The target was a DinB family protein.

Target sequence: MVDVRKLIEYNEEVRHRYFDSLAKLPWEELTKNREASFHSLRNIFIHTLGAVVDHWLDFLRNEQLRTKREFDDYKTMEDIGKYMARVEARMRTYTASLTPEGLLKEYEVTNDLGEVVRVTAEDVLVHVFEEEVHHRGELIALLWQMEIEPPLMGWKYL

Starting minibinder: QDFEDVDFSNFTEDEIVIFLFETGHGQEAFELFKKENPDDDDDDDDEYIEKFWDLVDEYYENQ

All structures and effects on binding described here were computed, not measured.

## Trial 1

Q27K+E50A replaced two polar binder residues. Q27, on helix 2, had hydrogen-bonded to target E63 and Q64, while E50, on helix 3, had bonded to target T67 and rested against R69. Predicted affinity was compromised, and the starting design remained the running best. The variant could not be placed reliably, perhaps because lysine cannot accept a hydrogen bond as glutamine does, and alanine has no polar side chain.

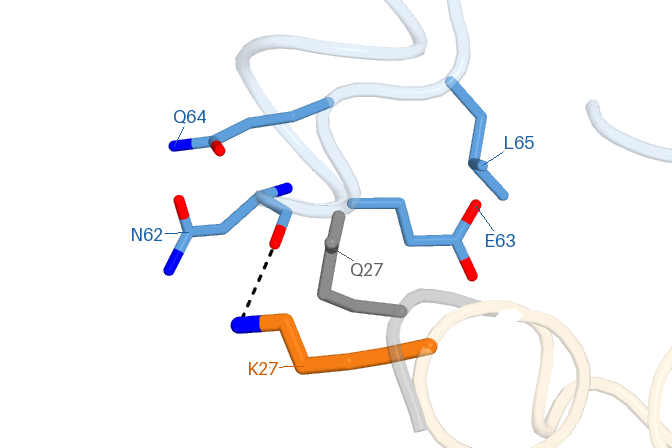
Q27K near target E63 and Q64, with the old side chain gray, the new one orange and target residues blue. These views use one predicted model apiece and draw its polar contacts as dashes; a bond that most other predictions lack is treated as absent in the text.

## Trial 2

F30Y+E50I changed the helix 2 ring that lay against target L65, along with binder E50. This variant was predicted to be a weaker binder than the running best. Its position was uncertain. A hydroxyl beside leucine and a hydrocarbon beside threonine and arginine may both have been mismatches.

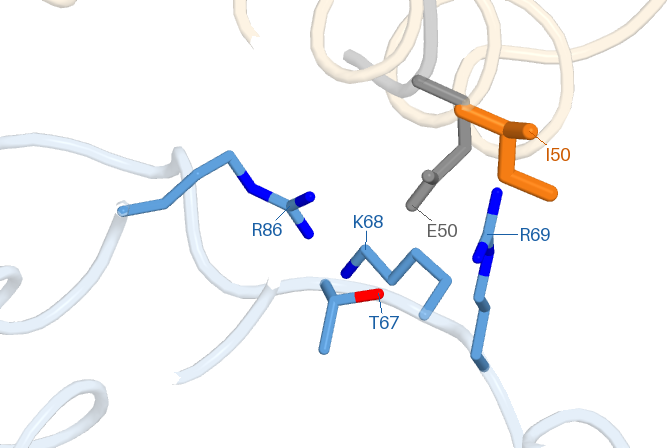
E50I beside target T67 and R69.

## Trial 3

W53F+D57W altered helix 3. Binder W53 had hydrogen-bonded to the backbone of target L65 and packed against L65, R86 and R90, while binder D57 had formed a salt bridge with target R86. For this variant, computed affinity declined sharply. No dependable pose emerged. Phenylalanine lacks the indole NH and tryptophan lacks aspartate's charge, so both polar links were probably lost.

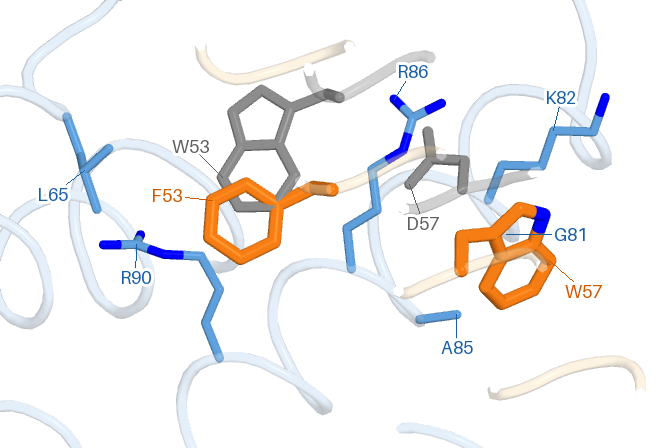
W53F+D57W with target L65, R86 and R90.

## Trial 4

F21V+F52N removed two binder rings. F21, on helix 1, had packed against target A89 and R90, whereas F52, on helix 3, had only grazed target L65. Modelled binding strength was far lower than for the running best. The new contacts were unresolved, but smaller side chains may have left gaps at the interface or within the binder.

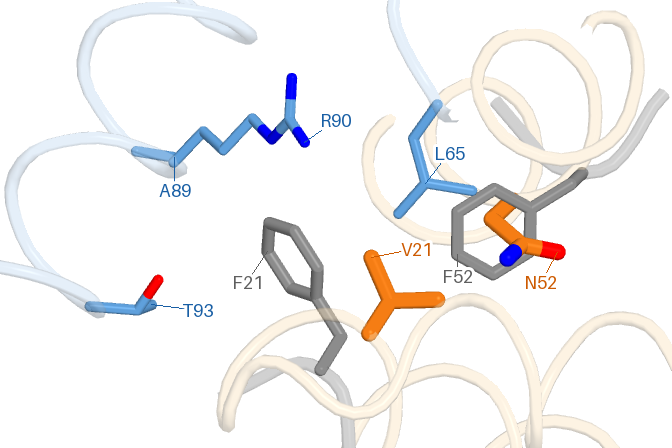
F21V+F52N laid onto the earlier pose, near target L65, A89 and R90.

## Trial 5

Q27H+W53D changed the binder side chains that bonded to the target backbone at Q64 and L65. Swapping them in was predicted to leave a much weaker binder. No convincing complex formed in the prediction. Although aspartate could attract the target's arginines, it probably could not replace tryptophan's broad packing surface.

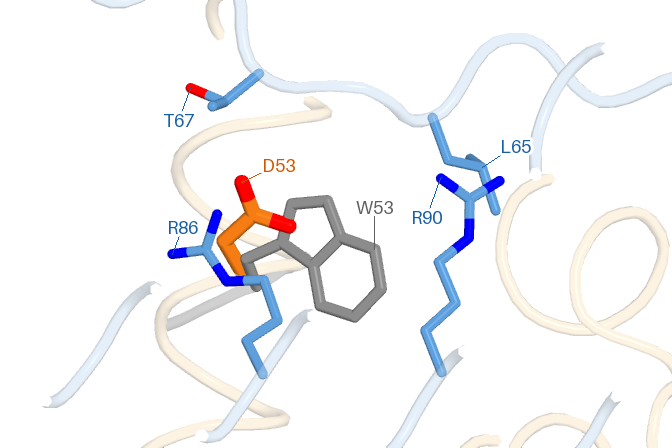
W53D laid onto the earlier pose, among target L65, R86 and R90.

## Trial 6

Q27H+F30W altered helix 2 where it met the target loop from E63 to L65. Computed affinity was severely compromised. The binding geometry was unclear, though histidine may have missed glutamine's hydrogen bonds, and tryptophan may have crowded the loop.

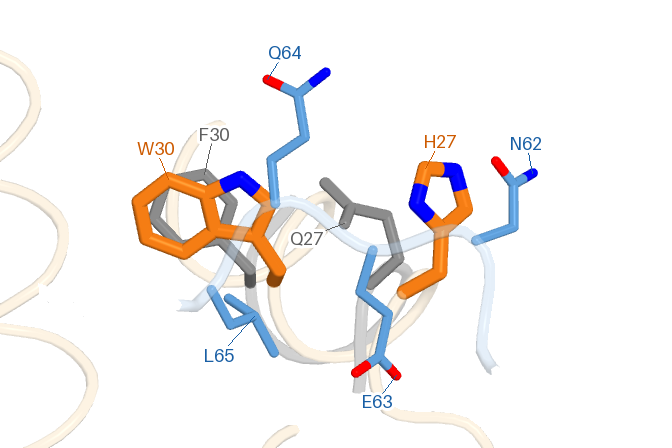
Q27H+F30W beside target E63, Q64 and L65.

## Trial 7

E50S+D57Q neutralized the binder acids that had engaged target T67 and R86, respectively. The variant was expected to bind more weakly than the running best. It had no trustworthy pose. Both replacements were polar, suggesting that this arginine-bearing patch also called for negative charge or a particular reach.

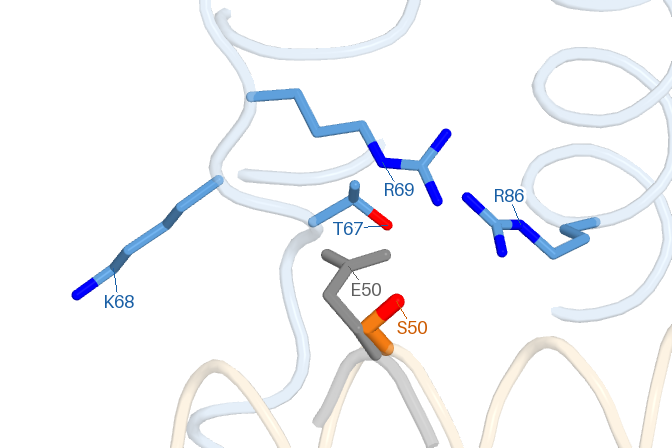
E50S near target T67, R69 and R86.

## Trial 8

H25N+Y48L changed a binder loop histidine that had brushed target R61 and E63, and a helix 3 tyrosine without lasting target contact. For this variant, predicted affinity improved, and it became the running best.

N25 only skimmed target E63, and L48 made no steady contact. Elsewhere, binder D46 gained a salt bridge with target K68, and binder E50 traded its hydrogen bond to target T67 for a salt bridge with R86. The benefit may have come from a shift in how helix 3 sat, but neither mutation could be credited alone.

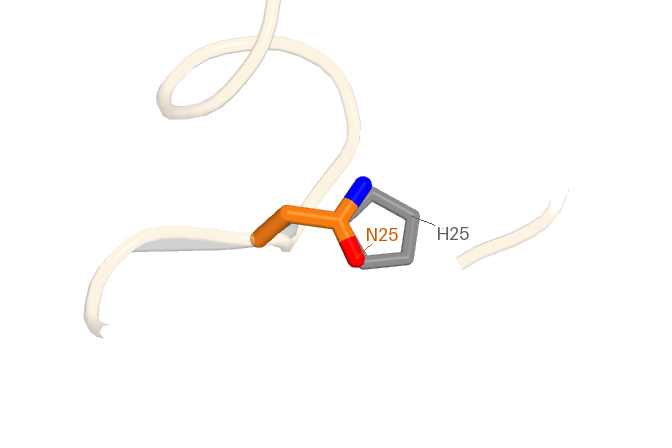
H25N, with no target residue close enough to be drawn.

## Trial 9

F21Y+I49K, made with H25N+Y48L retained, changed the binder's contacts with target A89 and R90 from helix 1, and with target L65 from helix 3. Predicted binding strength was lower than for the running best.

Y21 hardly reached target R90. K49 packed against target L65 and T67 and bonded to the Q64 backbone, but salt bridges to target K68 and K82 disappeared. These losses and the poorer ring packing apparently outweighed the contacts gained.

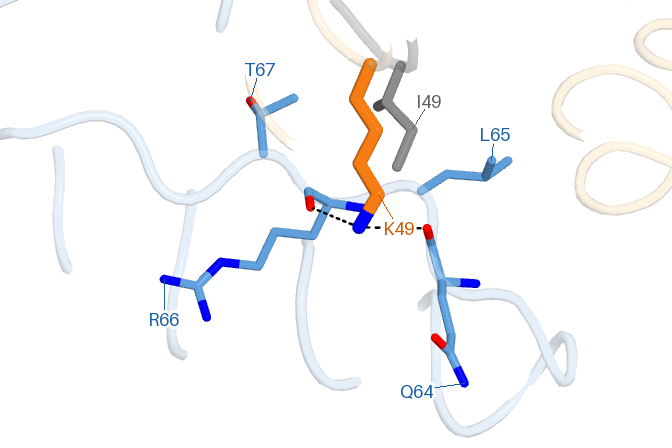
I49K beside target Q64, L65 and T67.

## Trial 10

Q27H+W53E replaced the binder glutamine against target E63 and Q64 and the tryptophan spanning target L65, R86 and R90. The swap left a far weaker binder in the prediction, with no reliable placement. Glutamate, though longer than aspartate, likewise offered no ring for packing, and H27 may have shared the blame.

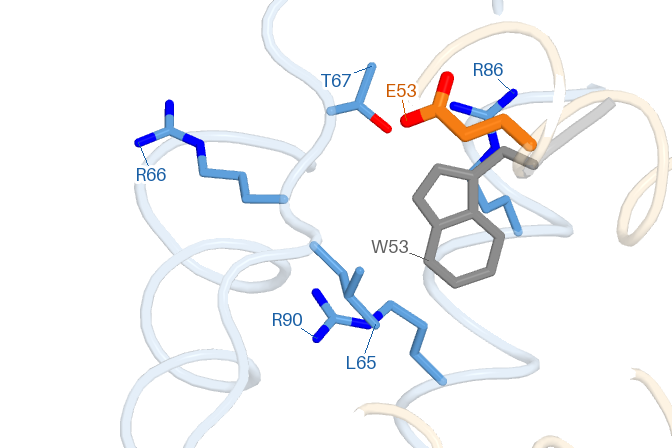
W53E laid onto the earlier pose, near target L65, R86 and R90.

## Trial 11

F30W+E50W put tryptophans where binder F30 had touched target L65 and binder E50 had met target R69 and R86. Expected affinity was heavily compromised. Contacts could not be assigned, but excess bulk and loss of the salt bridge were plausible causes.

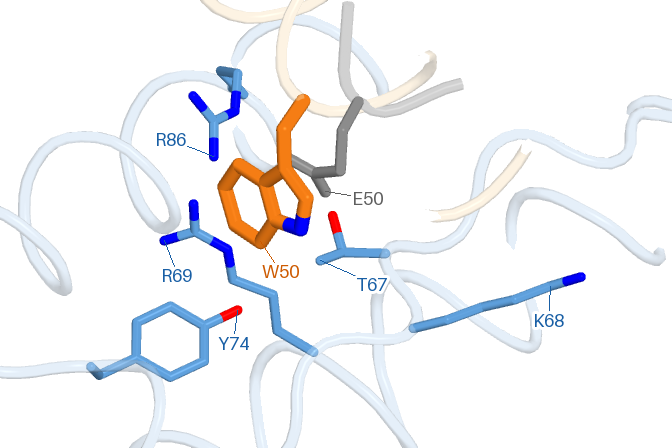
E50W among target T67, R69, Y74 and R86.

## Trial 12

Q27I+D46N changed the binder amide bonded to the target's Q64 backbone and the helix 3 acid paired with target K68. This variant was modelled as a much weaker binder than the running best. Its pose was doubtful. Isoleucine's side chain cannot hydrogen-bond and asparagine cannot form a salt bridge, so either could have been responsible.

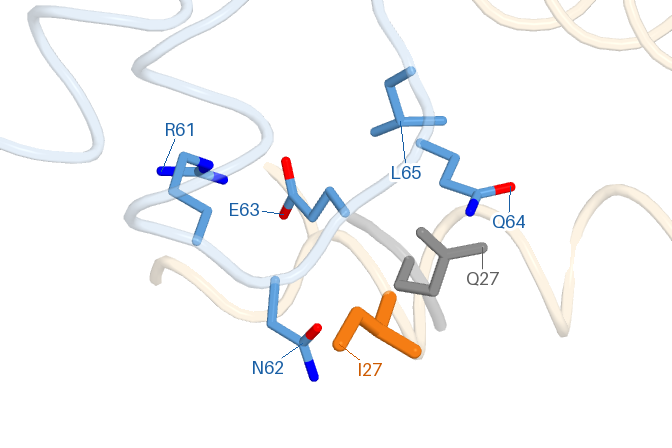
Q27I near target E63, Q64 and L65.

## Trial 13

W53L+D57S shrank two binder residues that had met target R86, one by packing and one by charge. For this variant, predicted affinity fell steeply. No clear binding mode emerged. Leucine kept the position hydrophobic, but that apparently could not offset losing the indole and the neighbouring acid together.

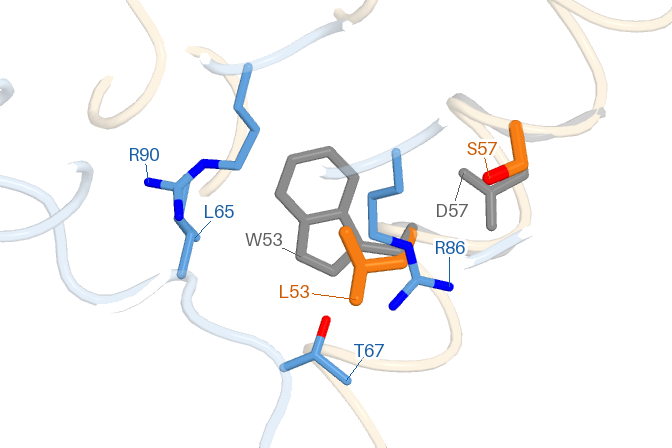
W53L+D57S laid onto the earlier pose, with target L65, R86 and R90.

## Trial 14

E22F+Q27L made two binder positions hydrophobic. E22, on helix 1, had lightly touched target T93, and Q27 had held target E63 and Q64. Computed binding strength was far below that of the running best. The complex was poorly defined. Like isoleucine, L27 could not have kept glutamine's side-chain hydrogen bond, though F22 may also have contributed.

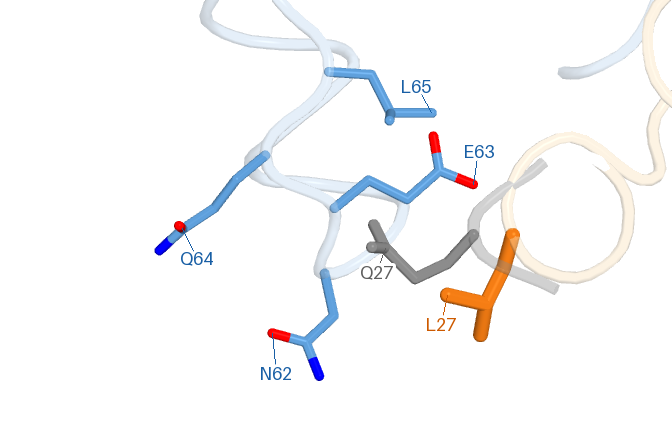
Q27L beside target E63 and Q64.

## Trial 15

N10G+Y60L changed a binder loop residue with no stable target contact and a helix 3 tyrosine that had just reached target A89. Swapping these in was predicted to give a far stronger binder, which became the running best.

L60 packed against target R86 and A89, while G10 made no steady contact. The backbone of binder G24 gained a hydrogen bond to target R61, and binder Q27 now touched target L65. Binder E50 regained its bond to target T67 and gave up its salt bridge with R86. Leucine probably fitted the target helix better than tyrosine, although a contribution from glycine could not be excluded.

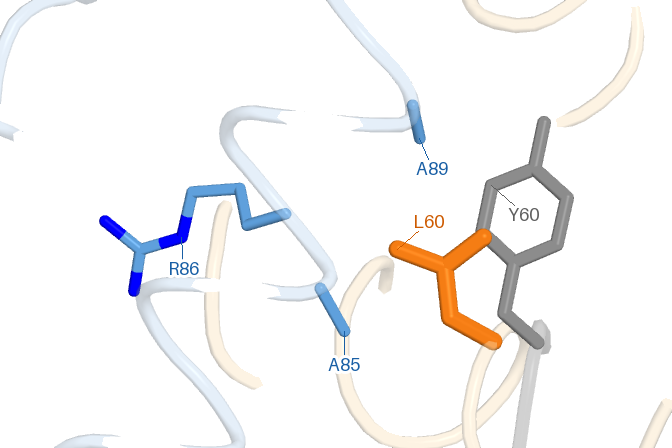
Y60L beside target A85, R86 and A89.

## Trial 16

E50L+D57E was made with N10G+Y60L also retained. Binder E50 had hydrogen-bonded to target T67 and the K68 backbone, and binder D57 had paired with target R86. Predicted affinity was greatly compromised.

L50 kept only packing against target R69, while E57 preserved the salt bridge and also packed against target R86. Lost hydrogen bonds at position 50 seemed the likelier cause, although binder E61 also stopped packing against target K82.

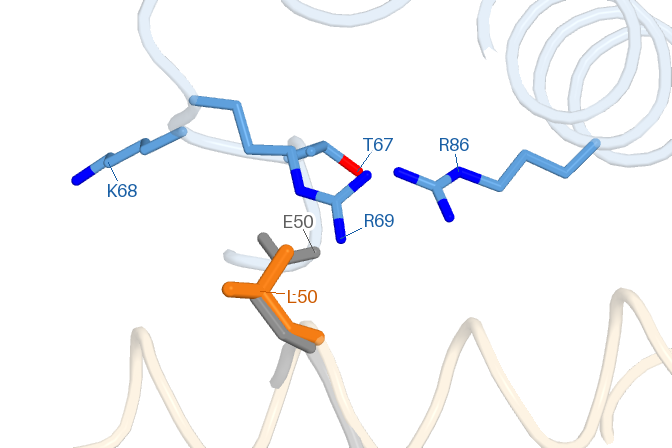
E50L near target T67, K68 and R69.

## Trial 17

F30M+I49L exchanged two hydrophobic binder residues lying against target L65. In predicted binding, this variant was about the same as the running best, so it was not carried forward. Both new side chains still packed against that leucine, though binder E50 lost its bond to the target's K68 backbone. The patch seemed to tolerate other nonpolar side chains of moderate size.

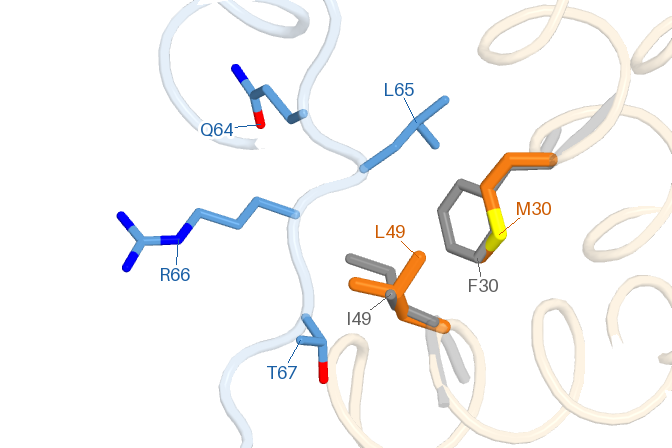
F30M+I49L around target L65.

## What the predictions favored

The best design carried N10G+H25N+Y48L+Y60L. It had a confidently modelled interface and was predicted to bind far better than the starting design.

Final sequence: QDFEDVDFSGFTEDEIVIFLFETGNGQEAFELFKKENPDDDDDDDDELIEKFWDLVDEYLENQ

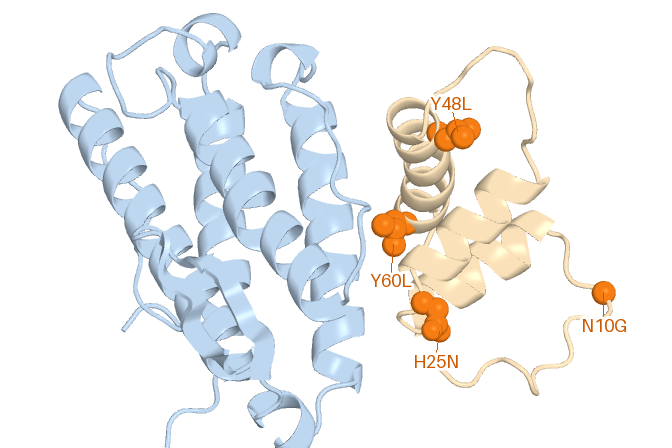
The final complex, with the target pale blue, the binder pale orange and side chains that differ from the start as orange spheres.

Both predicted gains came from changing residues with little or no target contact while keeping the central ones. Because mutations came in pairs, preferences at single positions remained inferences.

Along the target loop from E63 to R69, the predictions favored hydrogen bonding from binder Q27 and E50, with nonpolar side chains at binder positions 30 and 49 covering target L65. Binder W53 linked that loop to the target helix, combining a hydrogen bond donor with a broad ring. Along the helix, they favored binder F21 and a compact hydrophobe, L60, around target A89, plus binder acids D57 and E61 opposite target R86 and K82.

The predictions argued against replacing binder W53 or Q27, shrinking or hydroxylating F21, enlarging F30, or neutralizing the acids at binder positions 46, 50 and 57.